# Antibody replacements against a bacterial helix-turn-helix domain-containing protein

Target: EEEAVTLRSLRRRAGVLMREAAEALGVGTSTYCDVETRRQRLPKRWIPILSERFGVTSDDLHRLPDERSPKKEGGGAPE

Starting antibody Fv (heavy chain H: and light chain L:, each numbered sequentially; target residues take no prefix): VH: DVQLVESGGGLVQPGGSLRLSCTVSGITFSGYLHTWVRQAPGKGLEYIGYINSASWIKYADSVKGRFTISKDTSKNTVYLQMNSLRAEDTAVYYCAREKILGFYLELWGQGTLVTVSS VL: DIQMTQSPSTLSASVGDRVTITCQSSQNIYSTSYFSWYQQKPGKAPKLLIYWASRLQSGVPSRFSGSGSGTEFTLTISSLQPDDFATYYCAGLYNPSSWTFGQGTKLEIK

Co-folded model of the target and the binder:
């Protein structure tokens, strides 16, 4: 089943590991993962950094779904 | 001057295998996706799959399980291993370089013809 | 699965004509960043014309323009020249993982 346009799918297509995204943002990998899984909202201050690192426009990132998802038990960051 | 050069095409029997190569001249291999696209004779363009700088790969459903993309960064080369070939796989196979920013195929090779026929 | 349908499939026009090629997707394209147009001449590889739906690639004449969003995109040639005889393809991503191409529009010069 095809994955929708998400922060994760944009990162993966760009070939960026979660650790690398977190490093570019100056945050812990778990903090980044919470945003990617939508346990937390995407901070506006991340958008210029992620735009450059993932090779997408700021508008593309602003268009991502912004509603939060419930935290999953044992949910992990794939790859 | 950056160029993509495909090679390895030829005639192969149904059920056979063939490996295509795409060699990138020039120095910039990182920061791009390398994408395979094919075109059957007289037909349009069909996406096959890509490999990115982290060696993550995605395939079109039509080739999943039969085709494998890989790369050798030391040789600036991307490969397409094609197994269990069928007549409908007959096509000119292009490699293309996709610029990560903007999702467009900025540079294409000349193509290599694969003919699957008994 | 997403389909990209171009219209017309074949277009005959005279030098100097304004021509428009339409590409319709079966689902919304998430962003215009995911949409592009390609030109292919007989026996040659495709060449990028338009990226981000409306931006001209370097070296593409200004008579080419693109527009659109959502499910409908257009390529316009404002004054057709003999060098524009080719087949034109739209392409887009409904998700970051796979490309879909239109079936092509063959532009024939009268």
């Amino acid at each position: 089943e095809e994955e929708a346009v998400t922060l994760r799918s944009l990162r993966r297509r760009a070939g960026v590991l979660m650790r690398e995204a977190a490093e570019a943002l100056g945050v812990g990998t778990s903090t980044y993962c919470d945003v990617e899984t939508r346990r937390q909202r995407l901070p506006k201050r991340w958008i210029p950094i992620l735009s450059e690192r993932f090779g997408v426009t700021s508008d593309d990132l602003h268009r991502l779904p912004d509603e939060r998802s419930p935290k999953k038990e044992g949910g992990g960051a794939p790859e | 001057d950056v160029q993509l050069v495909e090679s390895g095409g030829g005639l192969v029997q149904p059920g056979g295998s063939l490996r295509l190569s795409c060699t990138v001249s020039g120095i910039t291999f990182s920061g791009y996706l390398h994408t395979w696209v094919r075109q059957a004779p007289g037909k349009g363009l069909e996406y096959i799959g890509y490999i990115n700088s982290a060696s993550w790969i995605k395939y079109a459903d039509s080739v999943k399980g039969r085709f494998t993309i890989s790369k050798d960064t030391s040789k600036n080369t991307v490969y397409l291993q094609m197994n269990s070939l069928r007549a409908e796989d007959t096509a000119v196979y292009y490699c293309a370089r996709e610029k990560i920013l903007g999702f467009y195929l900025e540079l294409w090779g000349q193509g290599t013809l694969v003919t699957v026929s008994s | 699965d997403i389909q990209m349908t171009q219209s017309p499939s074949t277009l005959s026009a005279s030098v100097g004509d304004r021509v428009t090629i339409t590409c319709q997707s079966s689902q919304n394209i998430y962003s215009t960043s995911y949409f592009s147009w390609y030109q292919q001449k007989p026996g040659k590889a495709p060449k990028l014309l338009i990226y981000w739906a409306s931006r001209l690639q370097s070296g593409v004449p200004s008579r080419f323009s693109g527009s659109g969003s959502g499910t409908e995109f257009t390529l316009t040639i404002s004054s057709l020249q003999p060098d524009d005889f080719a087949t034109y393809y739209c392409a887009g991503l409904y998700n970051p993982s796979s490309w879909t191409f239109g079936q092509g529009t063959k532009l024939e010069i009268k």

All structures and binding effects here are computed, not measured, and may be mistaken.

## Threonine in place of H:Ile57, tyrosine in place of H:Phe103 and L:Leu93

This mutant is predicted to bind more weakly than the start, which remains the working design. Originally H:Phe103 and L:Leu93 both lie against the target's Arg13, while H:Ile57 has no steady contact. The tyrosines may crowd that arginine, but the mutant's placement is too uncertain to tell.

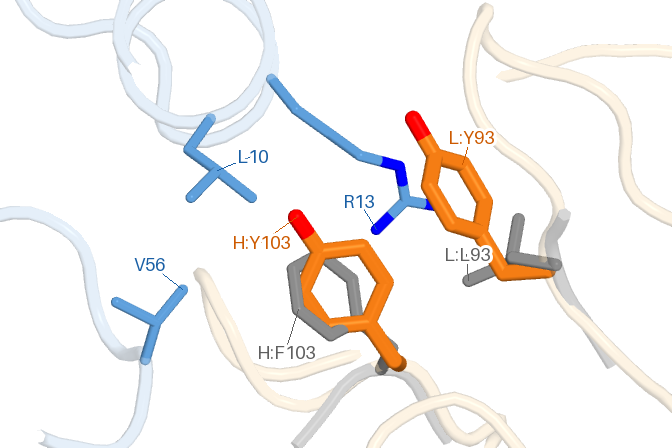
Tyrosines at H:103 and L:93, overlaid on the earlier pose near Arg13 and Val56, with old side chains gray, new ones orange and target residues blue. These views use one predicted model apiece and draw its polar contacts as dashes; the text follows the consensus of the predictions, so the two can differ.

## Proline in place of H:Ile100

The replacement is predicted to diminish binding and is dropped. Isoleucine covers Ala14, whereas the proline mutant has no reliable pose. Proline restricts the backbone, which may not suit this heavy CDR3 loop in its present setting.

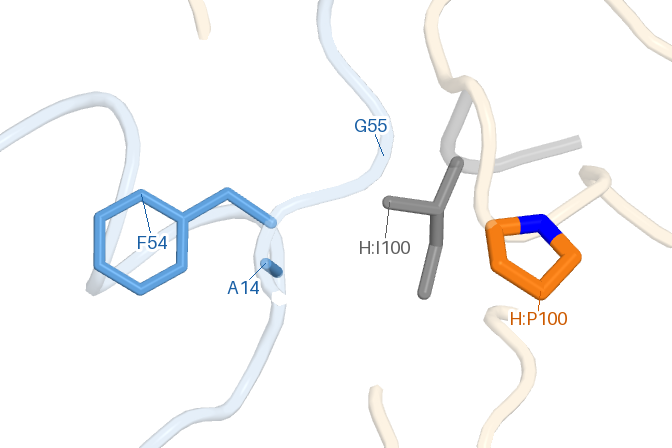
Proline at H:100, with Ala14, Phe54 and Gly55.

## Tyrosine in place of H:Phe103, aspartate in place of L:Ser31, glycine in place of L:Ser33

Weaker binding is predicted, and the working design stays. Both serines hydrogen-bond to Asp60. Glycine has no hydroxyl to offer, and aspartate could repel the target's carboxylate, though no dependable pose confirms this.

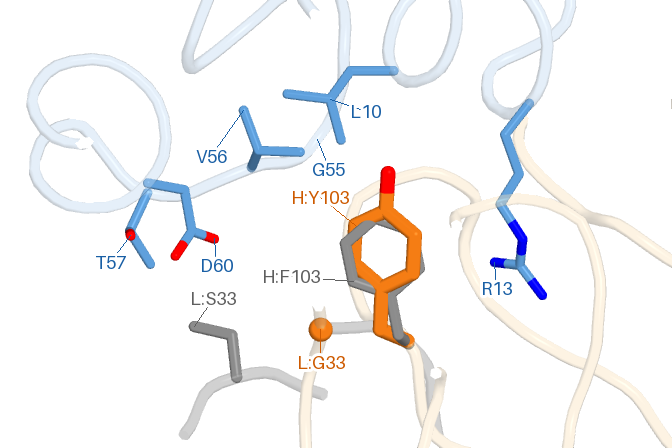
Tyrosine at H:103 and glycine at L:33, overlaid on the earlier pose near Arg13, Val56 and Asp60.

## Phenylalanine in place of H:Trp56 and H:Ile100, threonine in place of L:Pro96

Together these are predicted to diminish binding, so none is kept. The tryptophan rests against Arg12, the isoleucine against Ala14, and the proline against Val5, Ser9, Leu10 and Arg13. Three fitted surfaces change at once, and the unresolved pose singles out none.

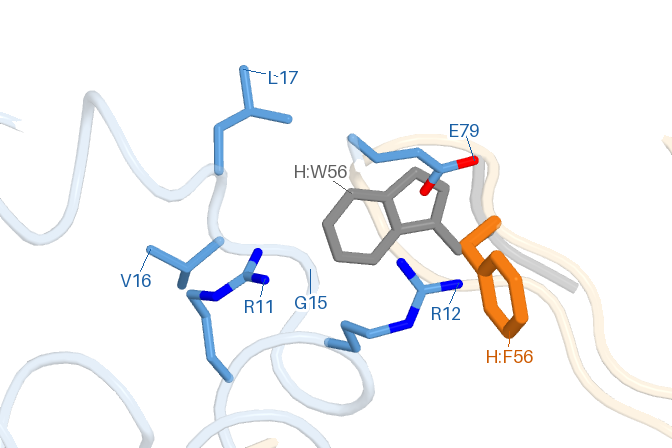
Phenylalanine at H:56, overlaid on the earlier pose near Arg12, Gly15 and Leu17.

## Aspartate in place of H:Glu98, arginine in place of L:Ser31, glutamine in place of L:Trp99

The mutant is predicted to bind more weakly and is set aside. H:Glu98 forms a salt bridge with Arg13 that the shorter aspartate may struggle to reach. Arginine could in principle pair with Asp60, but no trustworthy pose emerges to show it.

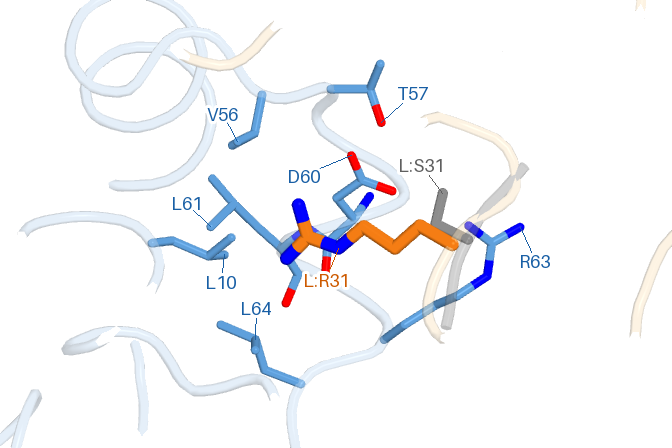
Arginine at L:31, overlaid on the earlier pose near Asp60 and Arg63.

## Serine in place of H:Phe103, glutamate in place of L:Tyr30, phenylalanine in place of L:Tyr34

Predicted binding weakens, leaving the working design as it was. L:Tyr30 contacts Val5, Asp60 and Arg63 and hydrogen-bonds to the backbone of Asp60 and Leu64. The mutant cannot be placed reliably, but losing this ring and that of H:Phe103 plausibly costs much packing.

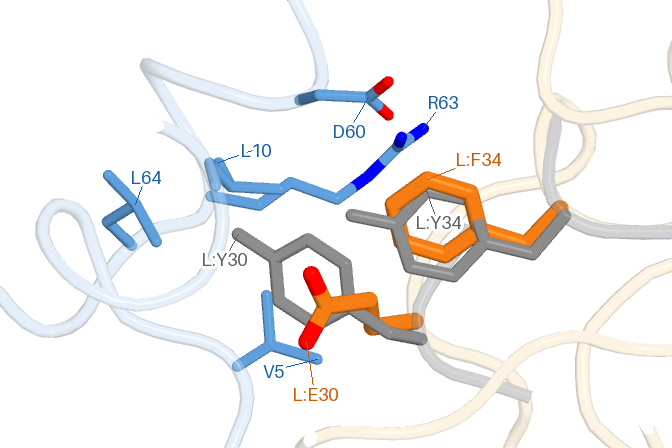
Glutamate at L:30 and phenylalanine at L:34, overlaid on the earlier pose near Val5, Asp60 and Arg63.

## Glycine in place of H:Glu98, isoleucine in place of H:Leu101, leucine in place of L:Tyr94

This combination is predicted to diminish binding and is discarded. H:Leu101 sits against Gly55, and L:Tyr94 only grazes Val5. The new contacts are uncertain, but glycine cannot form the salt bridge to Arg13, a likely cost.

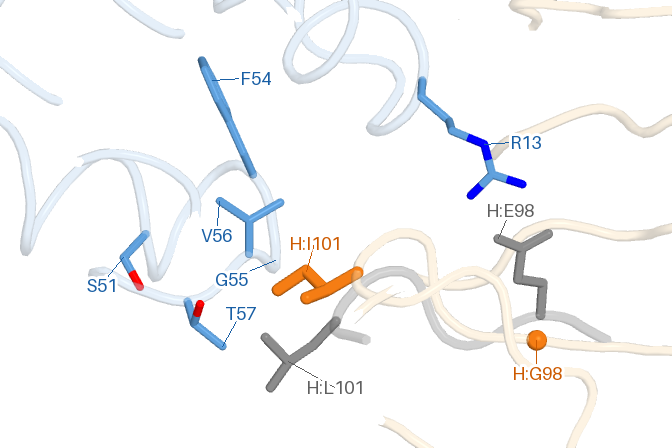
Isoleucine at H:101 and glycine at H:98, overlaid on the earlier pose near Arg13 and Gly55.

## Asparagine in place of H:Ser53, isoleucine in place of H:Trp56, glutamine in place of H:Phe103

The prediction is weaker binding, so these are not retained. Aromatic faces leave Arg12 and the Arg13/Val56 patch, and no clear pose results. Flat rings stack well against arginine, so their loss may matter more than changing the peripheral serine.

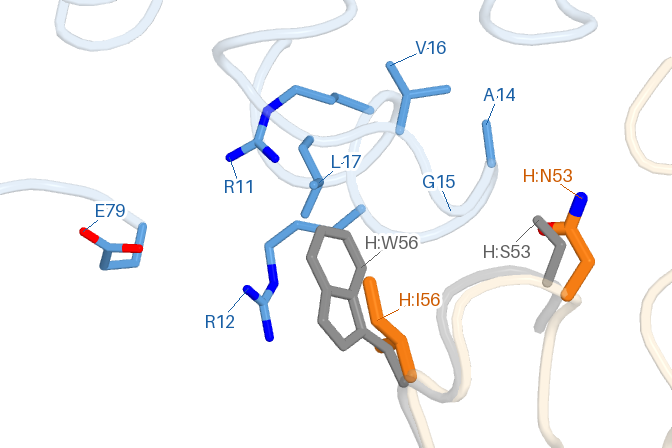
Isoleucine at H:56 and asparagine at H:53, with Arg12, Ala14 and Gly15.

## Glycine in place of L:Pro96

Glycine is predicted to diminish binding, and proline stays. The proline contacts four target residues, and its backbone hydrogen-bonds to Arg13. Removing the ring probably sacrifices packing and loosens the light CDR3 loop, consistent with the mutant's ill-defined pose.

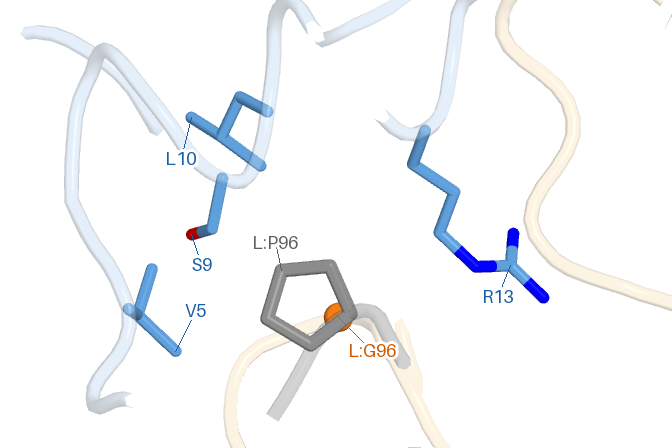
Glycine at L:96, overlaid on the earlier pose near Val5, Ser9, Leu10 and Arg13.

## Valine in place of H:Leu33

With valine, the antibody is predicted to bind more weakly, so leucine remains. Leucine reaches Arg13, and a shorter side chain that branches next to the backbone may not. The mutant's own contacts are unresolved.

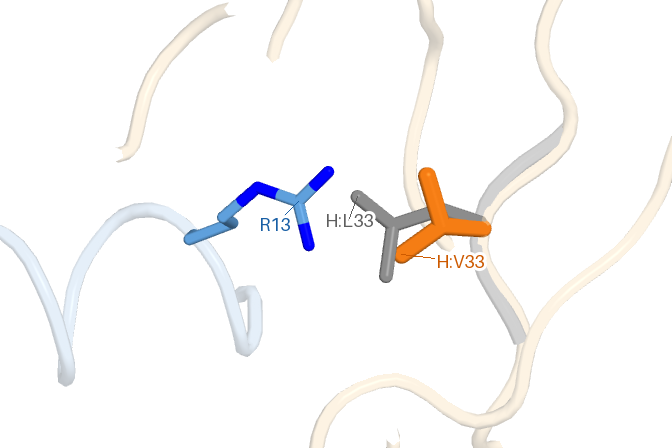
Valine at H:33, overlaid on the earlier pose beside Arg13.

## Isoleucine in place of H:Leu33, histidine in place of L:Tyr30, valine in place of L:Tyr94

These replacements are predicted to diminish binding and are left behind. Isoleucine branches early, like valine, and may fit Arg13 poorly, while histidine lacks tyrosine's reach around Asp60. Without a credible pose, both explanations are tentative.

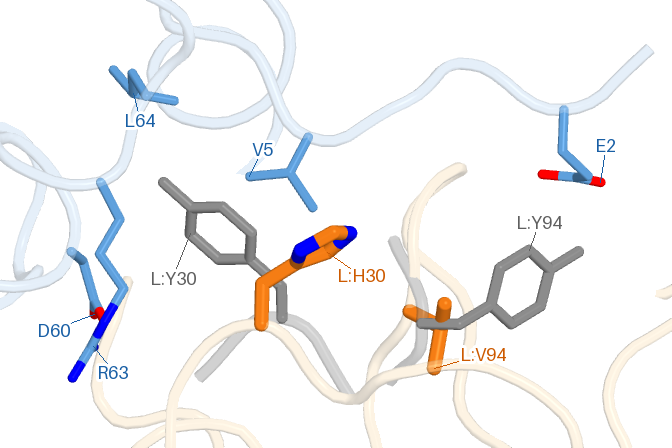
Histidine at L:30 and valine at L:94, overlaid on the earlier pose near Val5, Asp60 and Arg63.

## Tyrosine in place of H:Phe103, phenylalanine in place of L:Tyr34, leucine in place of L:Asn95

This mutant is predicted to bind more tightly and becomes the working design. The pose shifts: H:Tyr103 trades the old Arg13 contact for Phe54 and Gly55, keeps Val56, and hydrogen-bonds to the Phe54 backbone. L:Phe34 meets Val56, where its predecessor only brushed the target. L:Leu95 lies against Leu10 and Arg13, whereas asparagine skimmed Glu3 and Val5. H:Tyr50 also gains Arg13.

More nonpolar contact and a backbone hydrogen bond plausibly explain the gain. Both aromatic replacements appeared earlier in weaker combinations, however, and none of the three is tested alone.

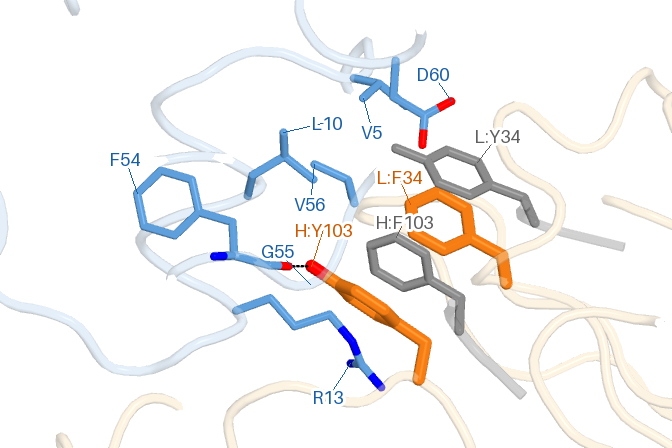
Tyrosine at H:103 and phenylalanine at L:34, with Leu10, Phe54, Gly55 and Val56.

## Alanine in place of H:Asn52, leucine in place of L:Ser31 and L:Ser33

Far weaker binding is predicted, and the mutant is dropped. In the working design, H:Asn52 hydrogen-bonds to the backbone of Arg12 and Arg13, L:Ser31 to Asp60, and L:Ser33 to the Gly55 backbone. Nonpolar side chains cannot supply these bonds, which may be why no stable placement is found.

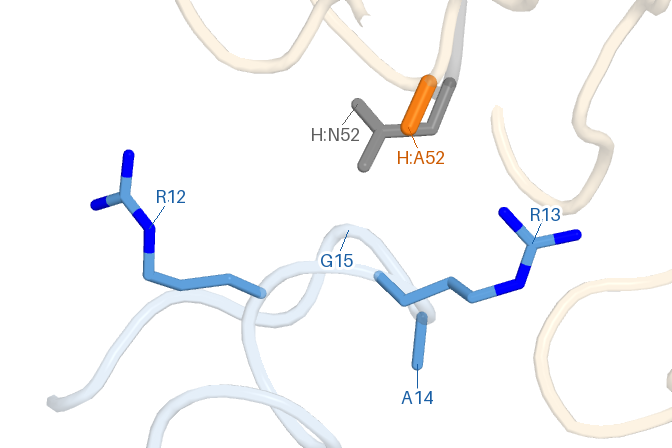
Alanine at H:52, overlaid on the earlier pose near Arg12 and Arg13.

## Asparagine in place of H:Trp56, glycine in place of L:Pro96, tyrosine in place of L:Trp99

The trio is predicted to diminish binding sharply and is not kept. H:Trp56 now spans Arg12, Gly15 and Leu17, too broad a surface for asparagine. L:Pro96 contacts Glu3, and glycine may again loosen its loop. The pose is too doubtful to apportion the loss.

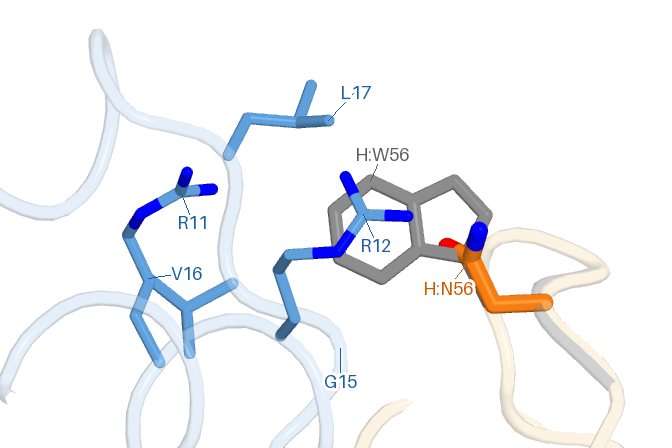
Asparagine at H:56, overlaid on the earlier pose near Arg12, Gly15 and Leu17.

## Proline in place of H:Ile100

This time proline is predicted to boost binding, and it joins the working design. It gives up isoleucine's Ala14 contact and makes no steady one itself, while L:Leu95 gains Val5. The contacts hardly explain the improvement. Proline may stiffen the loop in a shape that suits the shifted pose but not the original.

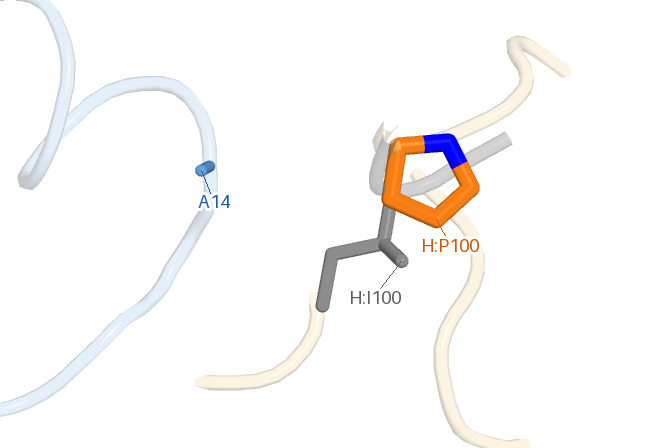
Proline at H:100, with Ala14.

## Phenylalanine in place of H:Leu101, leucine in place of L:Ser97, histidine in place of L:Ser98

The mutant is predicted to bind far more tightly, and all three replacements carry forward. Where H:Leu101 contacted only Arg53, phenylalanine nestles among Leu10, Arg11, Ala14, Val16, Arg53 and Phe54. L:Leu97 exchanges serine's hydrogen bond to Glu3 for contact with Ser9, Leu10 and Arg13, and its backbone bonds to Arg13. L:His98 loses serine's bond to Arg13 and has no steady partner.

Nearby, H:Leu33 and H:Asn52 gain Ala14 and H:Tyr103 gains Leu10, while L:Leu95 loses Ser9, Leu10 and a backbone bond to Ala4. Burying the nonpolar surface around Leu10 probably outweighs the losses, though individual contributions are unknown.

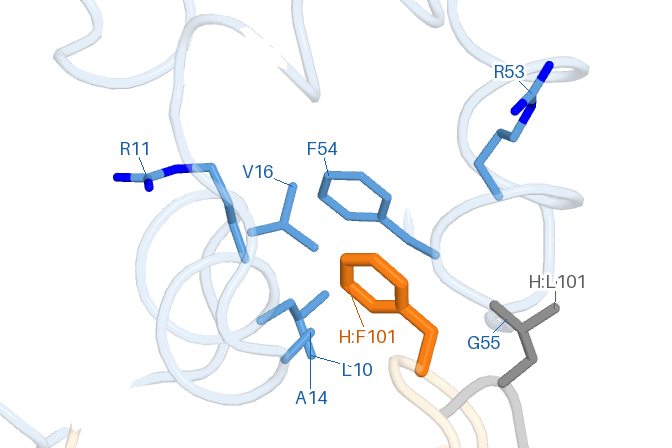
Phenylalanine at H:101, with Leu10, Arg11, Ala14, Val16, Arg53 and Phe54.

## Threonine in place of H:Leu33, proline in place of L:Leu95, valine in place of L:Leu97

These are predicted to diminish binding, so the leucines stay. Threonine loses Ala14 and scarcely reaches Arg13. Proline only brushes Glu3 and Val5, where leucine covered Glu3 through Val5. Valine keeps the backbone bond to Arg13 but loses the packing. H:Asn52 and H:Phe101 also shed contacts, and gains by L:Pro96 and H:Tyr103 apparently fail to compensate.

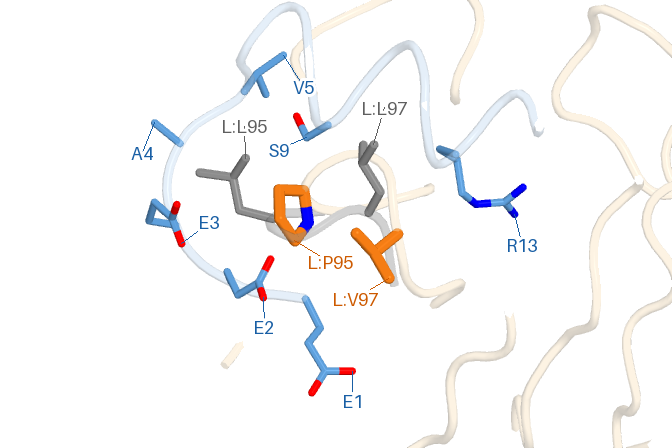
Proline at L:95 and valine at L:97, with Glu3, Val5, Ser9 and Arg13.

## What this target wants from a binder

The best design carries H:Pro100, H:Phe101, H:Tyr103, L:Phe34, L:Leu95, L:Leu97 and L:His98. It has a confidently modelled interface and is predicted to bind far more tightly than the start.

Final sequence: VH: DVQLVESGGGLVQPGGSLRLSCTVSGITFSGYLHTWVRQAPGKGLEYIGYINSASWIKYADSVKGRFTISKDTSKNTVYLQMNSLRAEDTAVYYCAREKPFGYYLELWGQGTLVTVSS VL: DIQMTQSPSTLSASVGDRVTITCQSSQNIYSTSFFSWYQQKPGKAPKLLIYWASRLQSGVPSRFSGSGSGTEFTLTISSLQPDDFATYYCAGLYLPLHWTFGQGTKLEIK

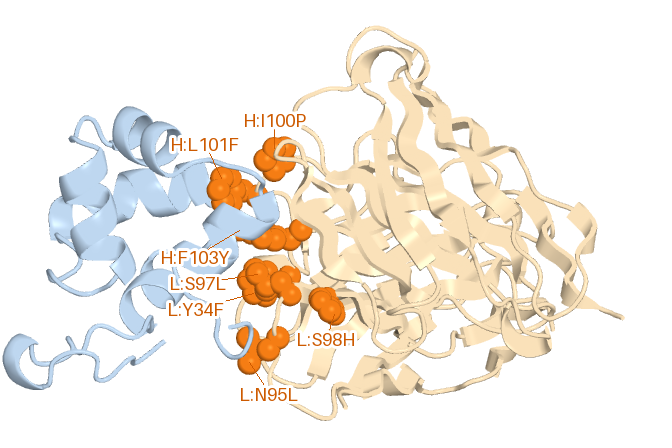
The final complex, with the target pale blue, the binder pale orange and side chains that differ from the start as orange spheres.

The predictions favor surrounding Arg13 with an acid at H:98, leucines at H:33, L:93 and L:97, and tyrosine at H:50. They favor aromatic rings at H:101, H:103 and L:34 around Leu10, Phe54 and Val56, with leucine at L:95 against Val5. Broad rings at H:56 and L:30 cover Arg12 and Arg63, while H:Asn52, L:Ser31 and L:Ser33 supply hydrogen bonds to the target backbone and Asp60.

They argue against shortening the contact leucines, shrinking those rings, making the hydrogen-bonding residues nonpolar or putting glycine at L:96, although much of this evidence comes from combined replacements. Proline at H:100 is favored only after the pose shifts, so a replacement that weakens predicted binding in one setting can deserve another try once its neighbors change.